Designing a minibinder against a bacterial CysO-cysteine peptidase

Target, CysO-cysteine peptidase: MDEERFYLPQALLQAIIDHARRDDPLEACGALAGQGSHARRVYPLTNTMRSPYRYMTDPKELYRAIKDAEKSGMEIIAFYHSHTHTPAYPSQTDVRLATWPEAYYLIVSLQDKASPTVRAFRIHDGRVREVPLEVVPSPQG

Starting minibinder, 83 residues: MSRAEELEKGVEELIELIREFGKNGMTELFKFAIAAFVREKFGDEPEVFQAAYMFLLQVYKGYDVEDVVRRLKRFLRDYRKAQ

In silico complex, binder last:
């Protein structure tokens, strides 16, 4: 068990991509809740910067997401945002702002708008490590 | 006082608030008061504003206060070097 993966239900992957497309040309952002490395719920958040180059989550929305996840026995395990014109890889600003302990960071790239890519990362002490993203069947709703 | 000195002072005040938050246990009341402080002090510094909110939410979530303070100080150091 020494290979790490982030497990993302297909419905959540689609929700993240849809969010990024809907907000394009502005960056989209949000959070994922679940347990360990298994995402179970997506929380789209408002980008209060309203910018194609930067994002800032709404603190009240994030707080509500944290409380909602707790009520369902989950934790926030990942954050995502979109890059509207650059590859799915963290910028230096993204690395500096990766401040949630043990979180995964997902980036949706719309560099090719017809074929978005999503990649997952761990970011620790300024170091970026890509984690394989495994898309799994969505659980019964 | 210089811009850099104002930022450092604001962060020290935030640290004091975070420590009081951990002691008092009145999360909703302190949330509003601290959020207003963060907007006032860091509203012109988007990266600091976002980081401050993220660290506050970690305190609310129950993360160890002194660990959060240590990471906030590291964030500020790295932010200033990037300026």
């Amino acid at each position: 068990m020494d290979e790490e993966r982030f497990y993302l239900p297909q419905a959540l992957l689609q929700a993240i991509i849809d969010h990024a497309r809907r907000d394009d040309p502005l960056e989209a952002c949000g959070a994922l809740a679940g347990q360990g490395s298994h995402a179970r719920r997506v929380y789209p958040l408002t980008n209060t910067m309203r910018s194609p180059y930067r994002y800032m989550t709404d603190p009240k929305e994030l707080y509500r997401a944290i409380k909602d996840a707790e009520k369902s026995g989950m934790e926030i395990i990942a954050f995502y945002h979109s890059h509207t014109h650059t590859p799915a890889y963290p910028s230096q600003t993204d690395v500096r702002l990766a401040t949630w302990p043990e979180a995964y960071y997902l980036i949706v790239s719309l560099q090719d708008k017809a074929s978005p890519t999503v990649r997952a990362f761990r970011i620790h002490d300024g170091r970026v490590r890509e984690v394989p993203l495994e898309v799994v069947p969505s659980p019964q709703g | 006082m210089s811009r850099a000195e104002e930022l450092e002072k604001g962060v020290e005040e935030l640290i004091e608030l975070i420590r009081e938050f951990g002691k008092n246990g009145m999360t909703e009341l302190f949330k509003f008061a601290i959020a207003a402080f963060v907007r006032e002090k860091f509203g012109d510094e988007p990266e600091v504003f976002q980081a401050a909110y993220m660290f506050l939410l970690q305190v609310y979530k129950g993360y160890d206060v002194e660990d959060v303070v240590r990471r906030l100080k590291r964030f500020l150091r790295d932010y200033r070097k990037a300026q």

The site combines two helical stretches of the target, P59 to E70 and T93 to L97, with nearby loops carrying M56, T57, T99, W100 and P101. The binder's third helix makes most of the contacts, flanked by helices 2 and 4. All structures and binding effects described here are computed, not measured.

1. The Y63R change is predicted to hurt binding badly. The binder's Y63, in a loop, rests against target P101, whereas arginine leaves the complex without a reliable modelled arrangement. An aromatic ring probably suits the proline surface better than a flexible, charged chain. The starting design stays.

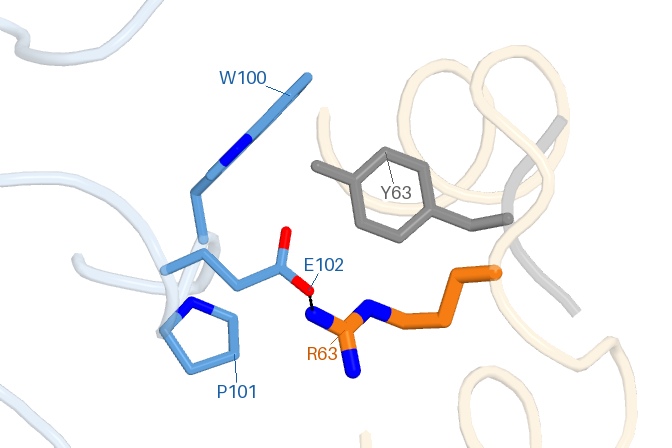
Binder Y63R near target W100, P101 and E102, with the old side chain gray, the new one orange and target residues blue. Here and below, any dashes link polar atoms that lie close in one sampled model; only those that persist from model to model count as bonds in the text.

2. The Y79A variant shows reduced predicted binding. Y79, in helix 4, only grazes target R96, yet with alanine the binder cannot be placed confidently. So slight a contact hardly explains the loss; the ring may support the binder's own fold. Y79 stays.

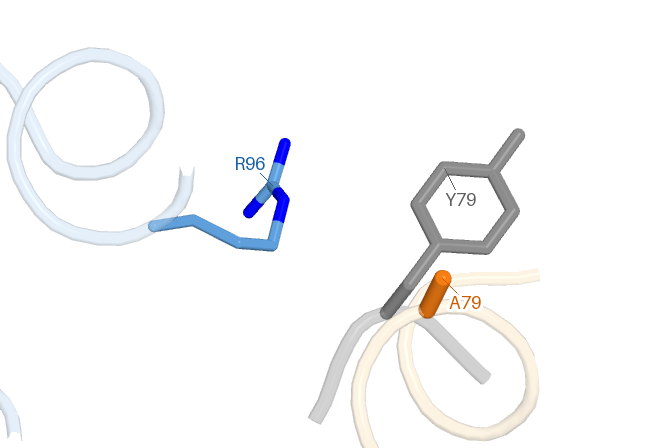
Binder Y79A beside target R96.

3. Once Y60L is introduced, the binder is predicted to be neither tighter nor weaker. Leucine in this helix 3 position still meets target Y63 but gives up the tyrosine's packing and hydrogen bond with target K67, which therefore seem dispensable. The substitution is not kept.

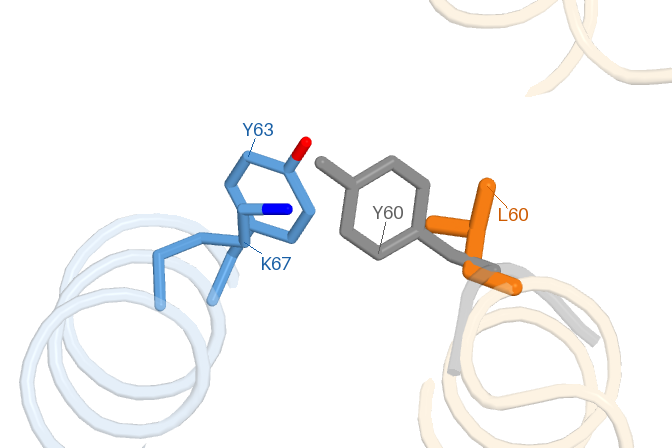
Binder Y60L beside target Y63 and K67.

4. The A35M change helps predicted binding. Alanine in helix 2 has no lasting target contact, while the longer methionine reaches target P59, plausibly adding nonpolar packing. Hydrogen bonds also appear from binder K31 to target Y63 and from binder Y53 to target T57. This becomes the best design so far.

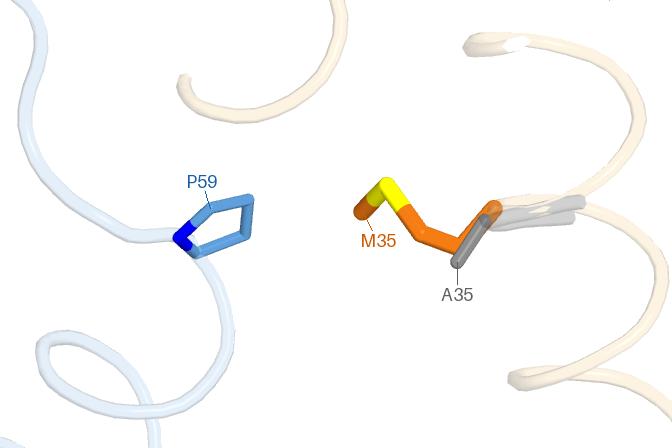
Binder A35M beside target P59.

5. The F49M variant shows essentially unchanged predicted binding. Either side chain lies against target M56 from helix 3, suggesting that a ring is unnecessary. Binder Q50 gains a hydrogen bond to the backbone of target T57, while binder Y53 loses its bonds to that residue. The substitution is set aside.

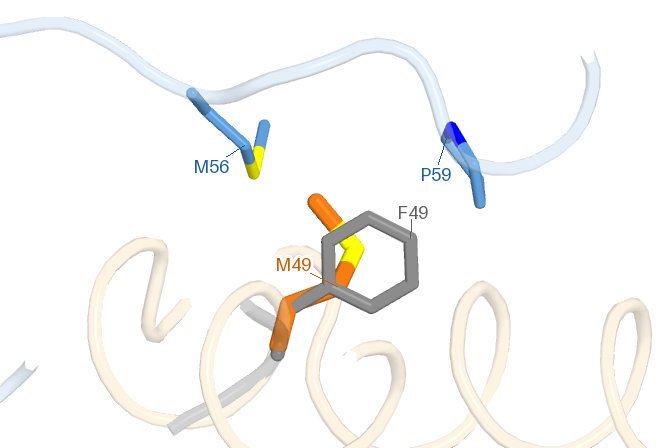
Binder F49M beside target M56 and P59.

6. Once F49Q is introduced, the binder is predicted to bind more tightly. Glutamine keeps the contact with target M56, and the hydrogen bonds to target T57 shift as in step 5, so that shift alone is an unlikely cause. Binder E28 and F32 now lean on target Y63 and K60, respectively, perhaps outweighing a hydrogen bond lost between binder E47 and target T93. F49Q is carried forward.

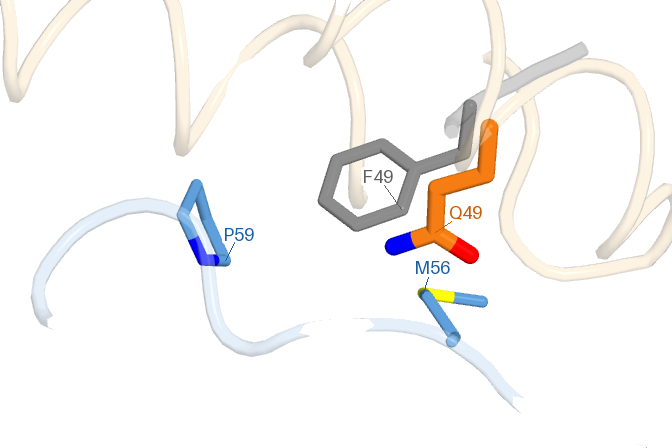
Binder F49Q beside target M56 and P59.

7. The D78A change is neutral for predicted binding. Alanine in helix 4 touches target R96 as aspartate does, so the negative charge appears to add little. Binder Y63 gains contact with target W100, while binder E28 and F32 lose contacts. D78 stays.

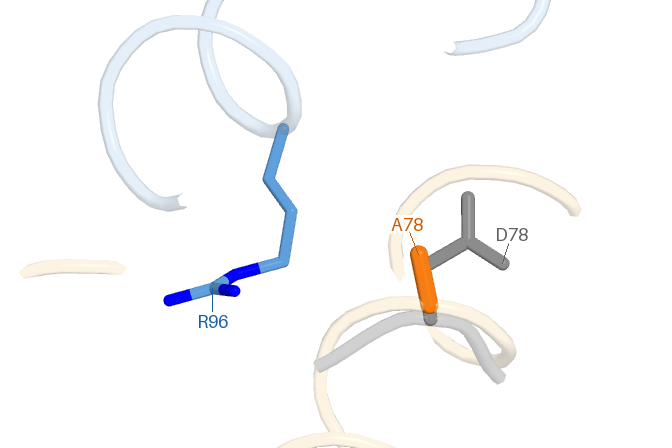
Binder D78A beside target R96.

8. The Q50I variant shows reduced predicted binding. Q50, in helix 3, touches target M56 and L97 and hydrogen bonds to the side chain and backbone of target T57. Isoleucine keeps only M56, and its branched, nonpolar bulk may fit poorly beside those polar groups. Q50 stays.

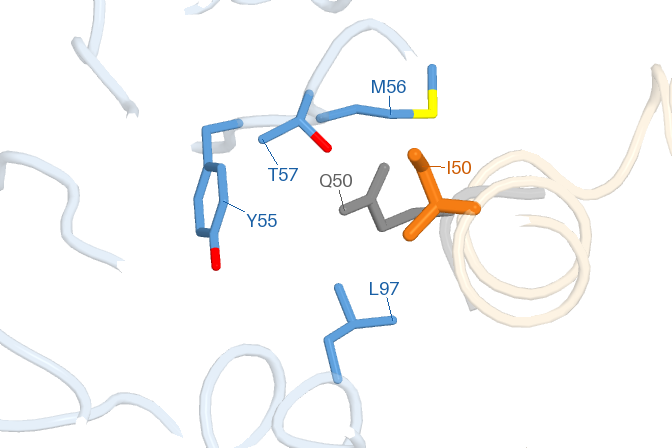
Binder Q50I among target Y55, M56, T57 and L97.

9. With K73R introduced, the binder is expected to be neither tighter nor weaker. Neither side chain engages the target steadily from this helix 4 position, and the positive charge is conserved. The best design so far is unchanged.

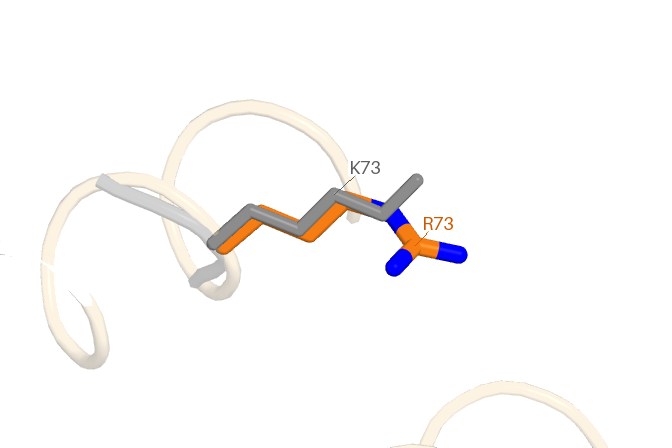
Binder K73R, with no target residue close enough to draw.

10. The L57I change is predicted to hurt binding severely. From helix 3, leucine nestles among target L62, Y63, I66 and W100; isoleucine reaches only L62 and W100. The two are equal in size, but isoleucine branches nearer the backbone, so this hydrophobic patch seems sensitive to shape. L57 stays.

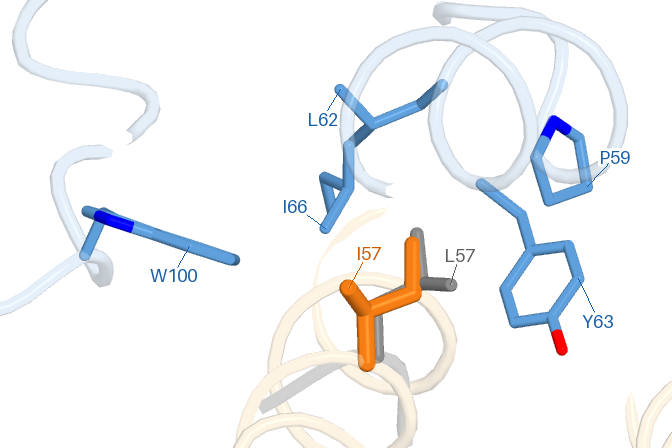
Binder L57I among target P59, L62, Y63, I66 and W100.

11. The A51V variant shows weaker computed binding. Alanine in helix 3 just brushes target L97, while valine presses on L97 and T99. However, binder Q50 and F75 lose contact with target L97, and binder E47 with target T93, suggesting that the added bulk displaces its neighbours. A51 stays.

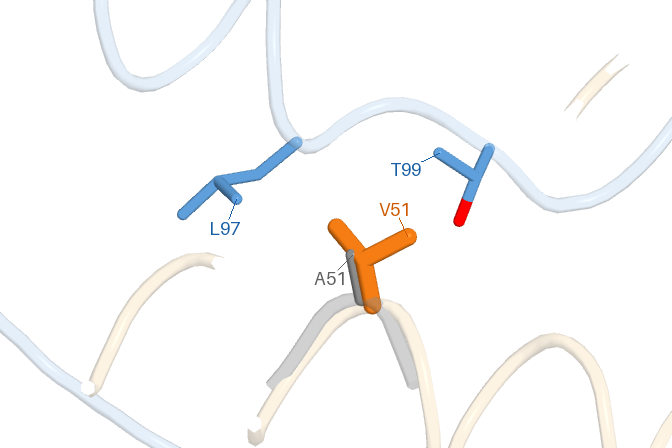
Binder A51V beside target L97 and T99.

12. Once Q50A is introduced, predicted binding is neither tighter nor weaker. Like isoleucine, alanine retains target M56 but loses L97 and the hydrogen bonds to T57. The penalty in step 8 therefore probably reflects isoleucine's shape more than the missing bonds. Q50A is not adopted.

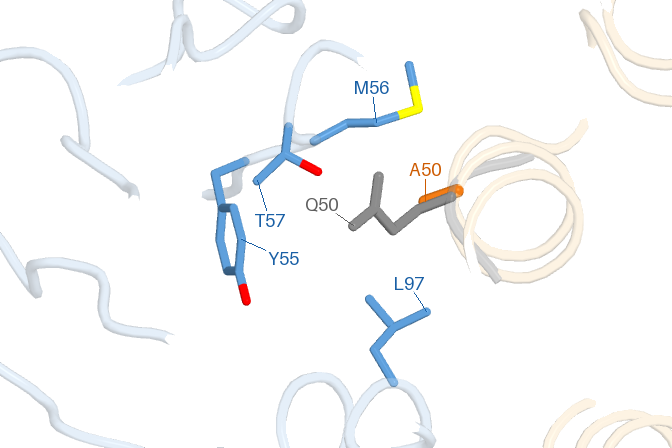
Binder Q50A among target Y55, M56, T57 and L97.

13. The F30R change is predicted to help binding. Neither residue at this helix 2 position holds a target contact, so the effect is probably indirect, perhaps a repositioning of the helix. Binder F32 gains contact with target Y63, and binder M35 with target K60 and Y63, although binder R71 loses its hydrogen bond to the target T99 backbone. F30R joins the best design so far.

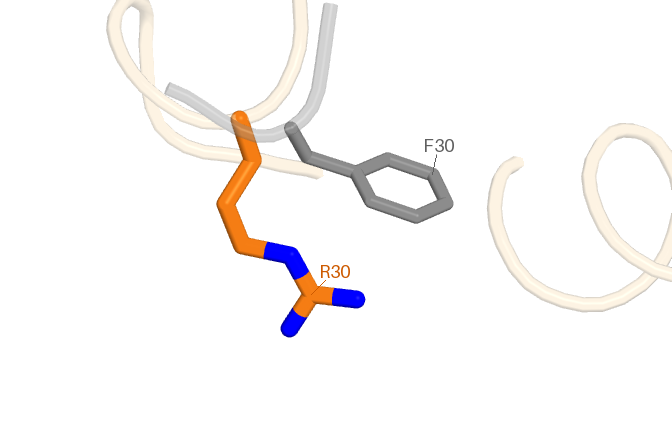
Binder F30R, with no target residue close enough to draw.

14. The F55N variant shows greatly reduced predicted binding. F55, in helix 3, covers target T99; with asparagine, no dependable model of the complex emerges. A small polar amide probably cannot replace the ring's nonpolar packing, whether against the target or within the binder. F55 stays.

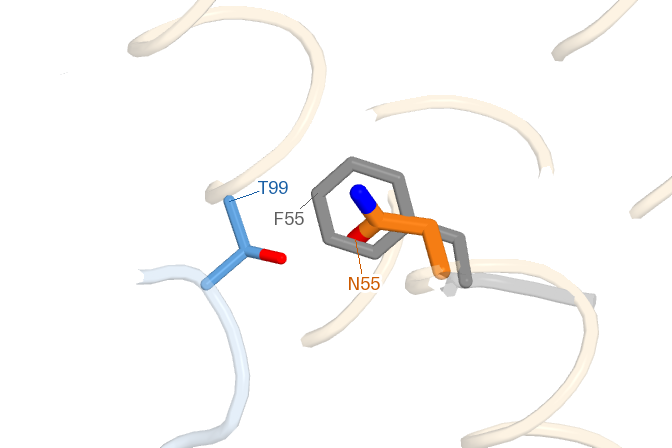
Binder F55N beside target T99.

15. Once R71D is introduced, the binder is predicted to become far weaker. Arginine reaches from helix 4 to target P101, while aspartate leaves the binder's placement uncertain. The substitution both shortens the side chain and reverses its charge, and either could be responsible. R71 stays.

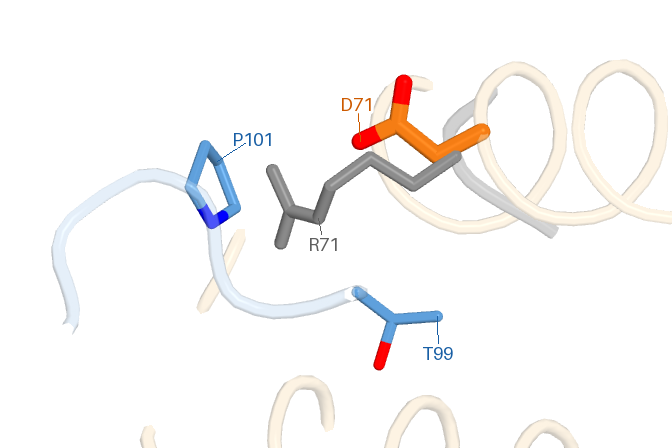
Binder R71D beside target T99 and P101.

16. The K31L change helps computed binding. Lysine in helix 2 both touches and hydrogen bonds to target Y63; leucine keeps only the packing, and its nonpolar surface may suit the ring better. Binder R71 regains its bond to the target T99 backbone, though some contacts disappear, including a salt bridge from binder K61 to target E75. K31L is carried forward.

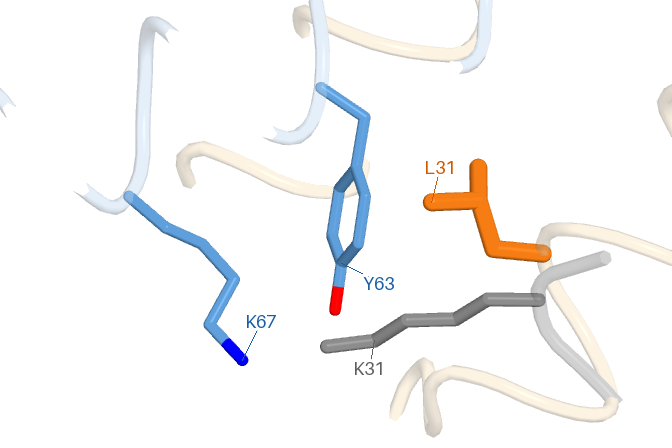
Binder K31L beside target Y63 and K67.

17. The P46L variant shows about the same predicted binding. Proline and leucine both meet target M49 from this early position in helix 3, and the larger side chain finds no new partner. P46 stays.

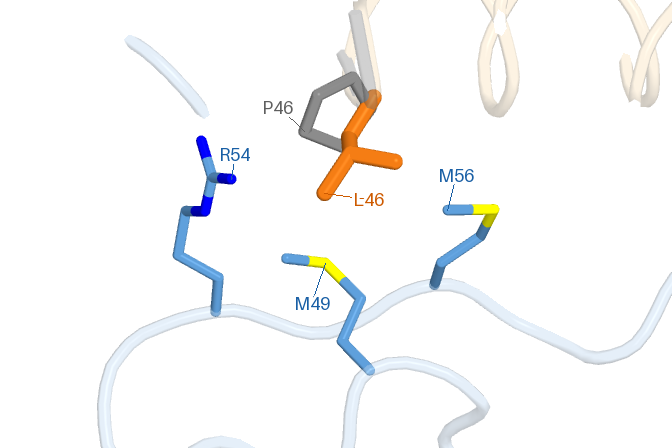
Binder P46L near target M49, R54 and M56.

18. With F55E introduced, the binder is expected to become much weaker. Glutamate still touches target T99, and a few contacts appear elsewhere, but binder L57 loses target W100, binder Q58 loses target P101, and the salt bridge from binder K61 to target E70 breaks. As with asparagine, a polar group seems a poor replacement for the ring. F55 stays.

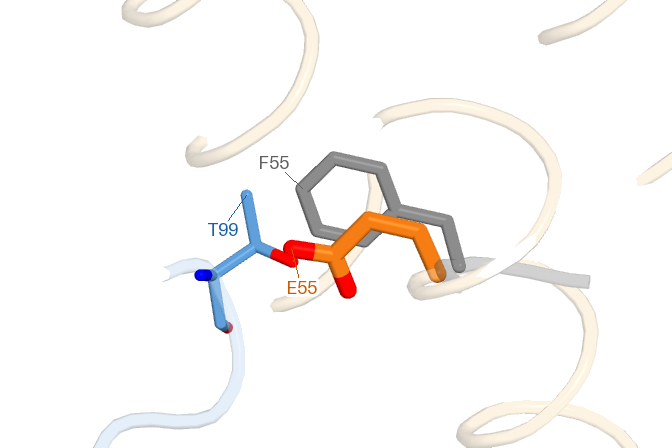
Binder F55E beside target T99.

The best design overall carries F30R/K31L/A35M/F49Q and is predicted to bind far better than the start, with a confidently modelled interface.

Final sequence: MSRAEELEKGVEELIELIREFGKNGMTELRLFAIMAFVREKFGDEPEVQQAAYMFLLQVYKGYDVEDVVRRLKRFLRDYRKAQ

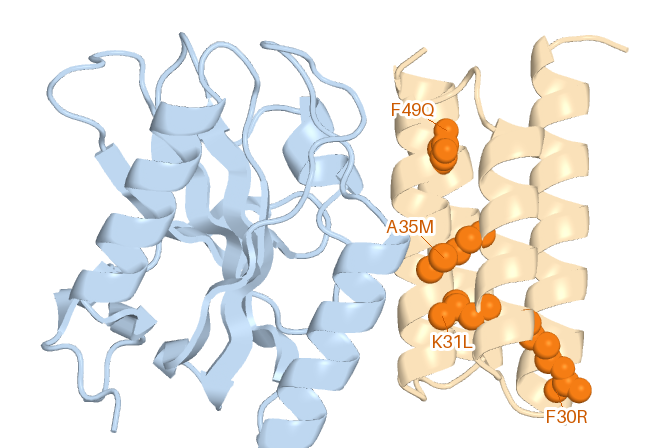
The final complex, with the target pale blue, the binder pale orange and the F30R/K31L/A35M/F49Q side chains as orange spheres.

The predictions favor a hydrophobic centre on binder helix 3: leucine at 57 against target L62, Y63, I66 and W100, phenylalanine at 55 over target T99, and a small alanine at 51. Binder M54 and Q58 also engage this region, and binder E47 and K61 form salt bridges with target R96 and E70, though these four are untested. Beside the target's T99 to P101 loop, the preferred binder residues are an aromatic Y63 and a long, positive R71.

On helix 2, the predictions favor nonpolar L31 and M35 against target Y63 and P59, with arginine at 30 apparently helping indirectly. Glutamine is preferred at binder position 49, beside target M56. Binder positions 46, 60, 73 and 78 tolerate the substitutions tried, without predicted gain. The changes to avoid in the binder are branching close to the backbone at 50, 51 or 57, polar replacements at 55, arginine at 63, aspartate at 71 and trimming Y79 to alanine.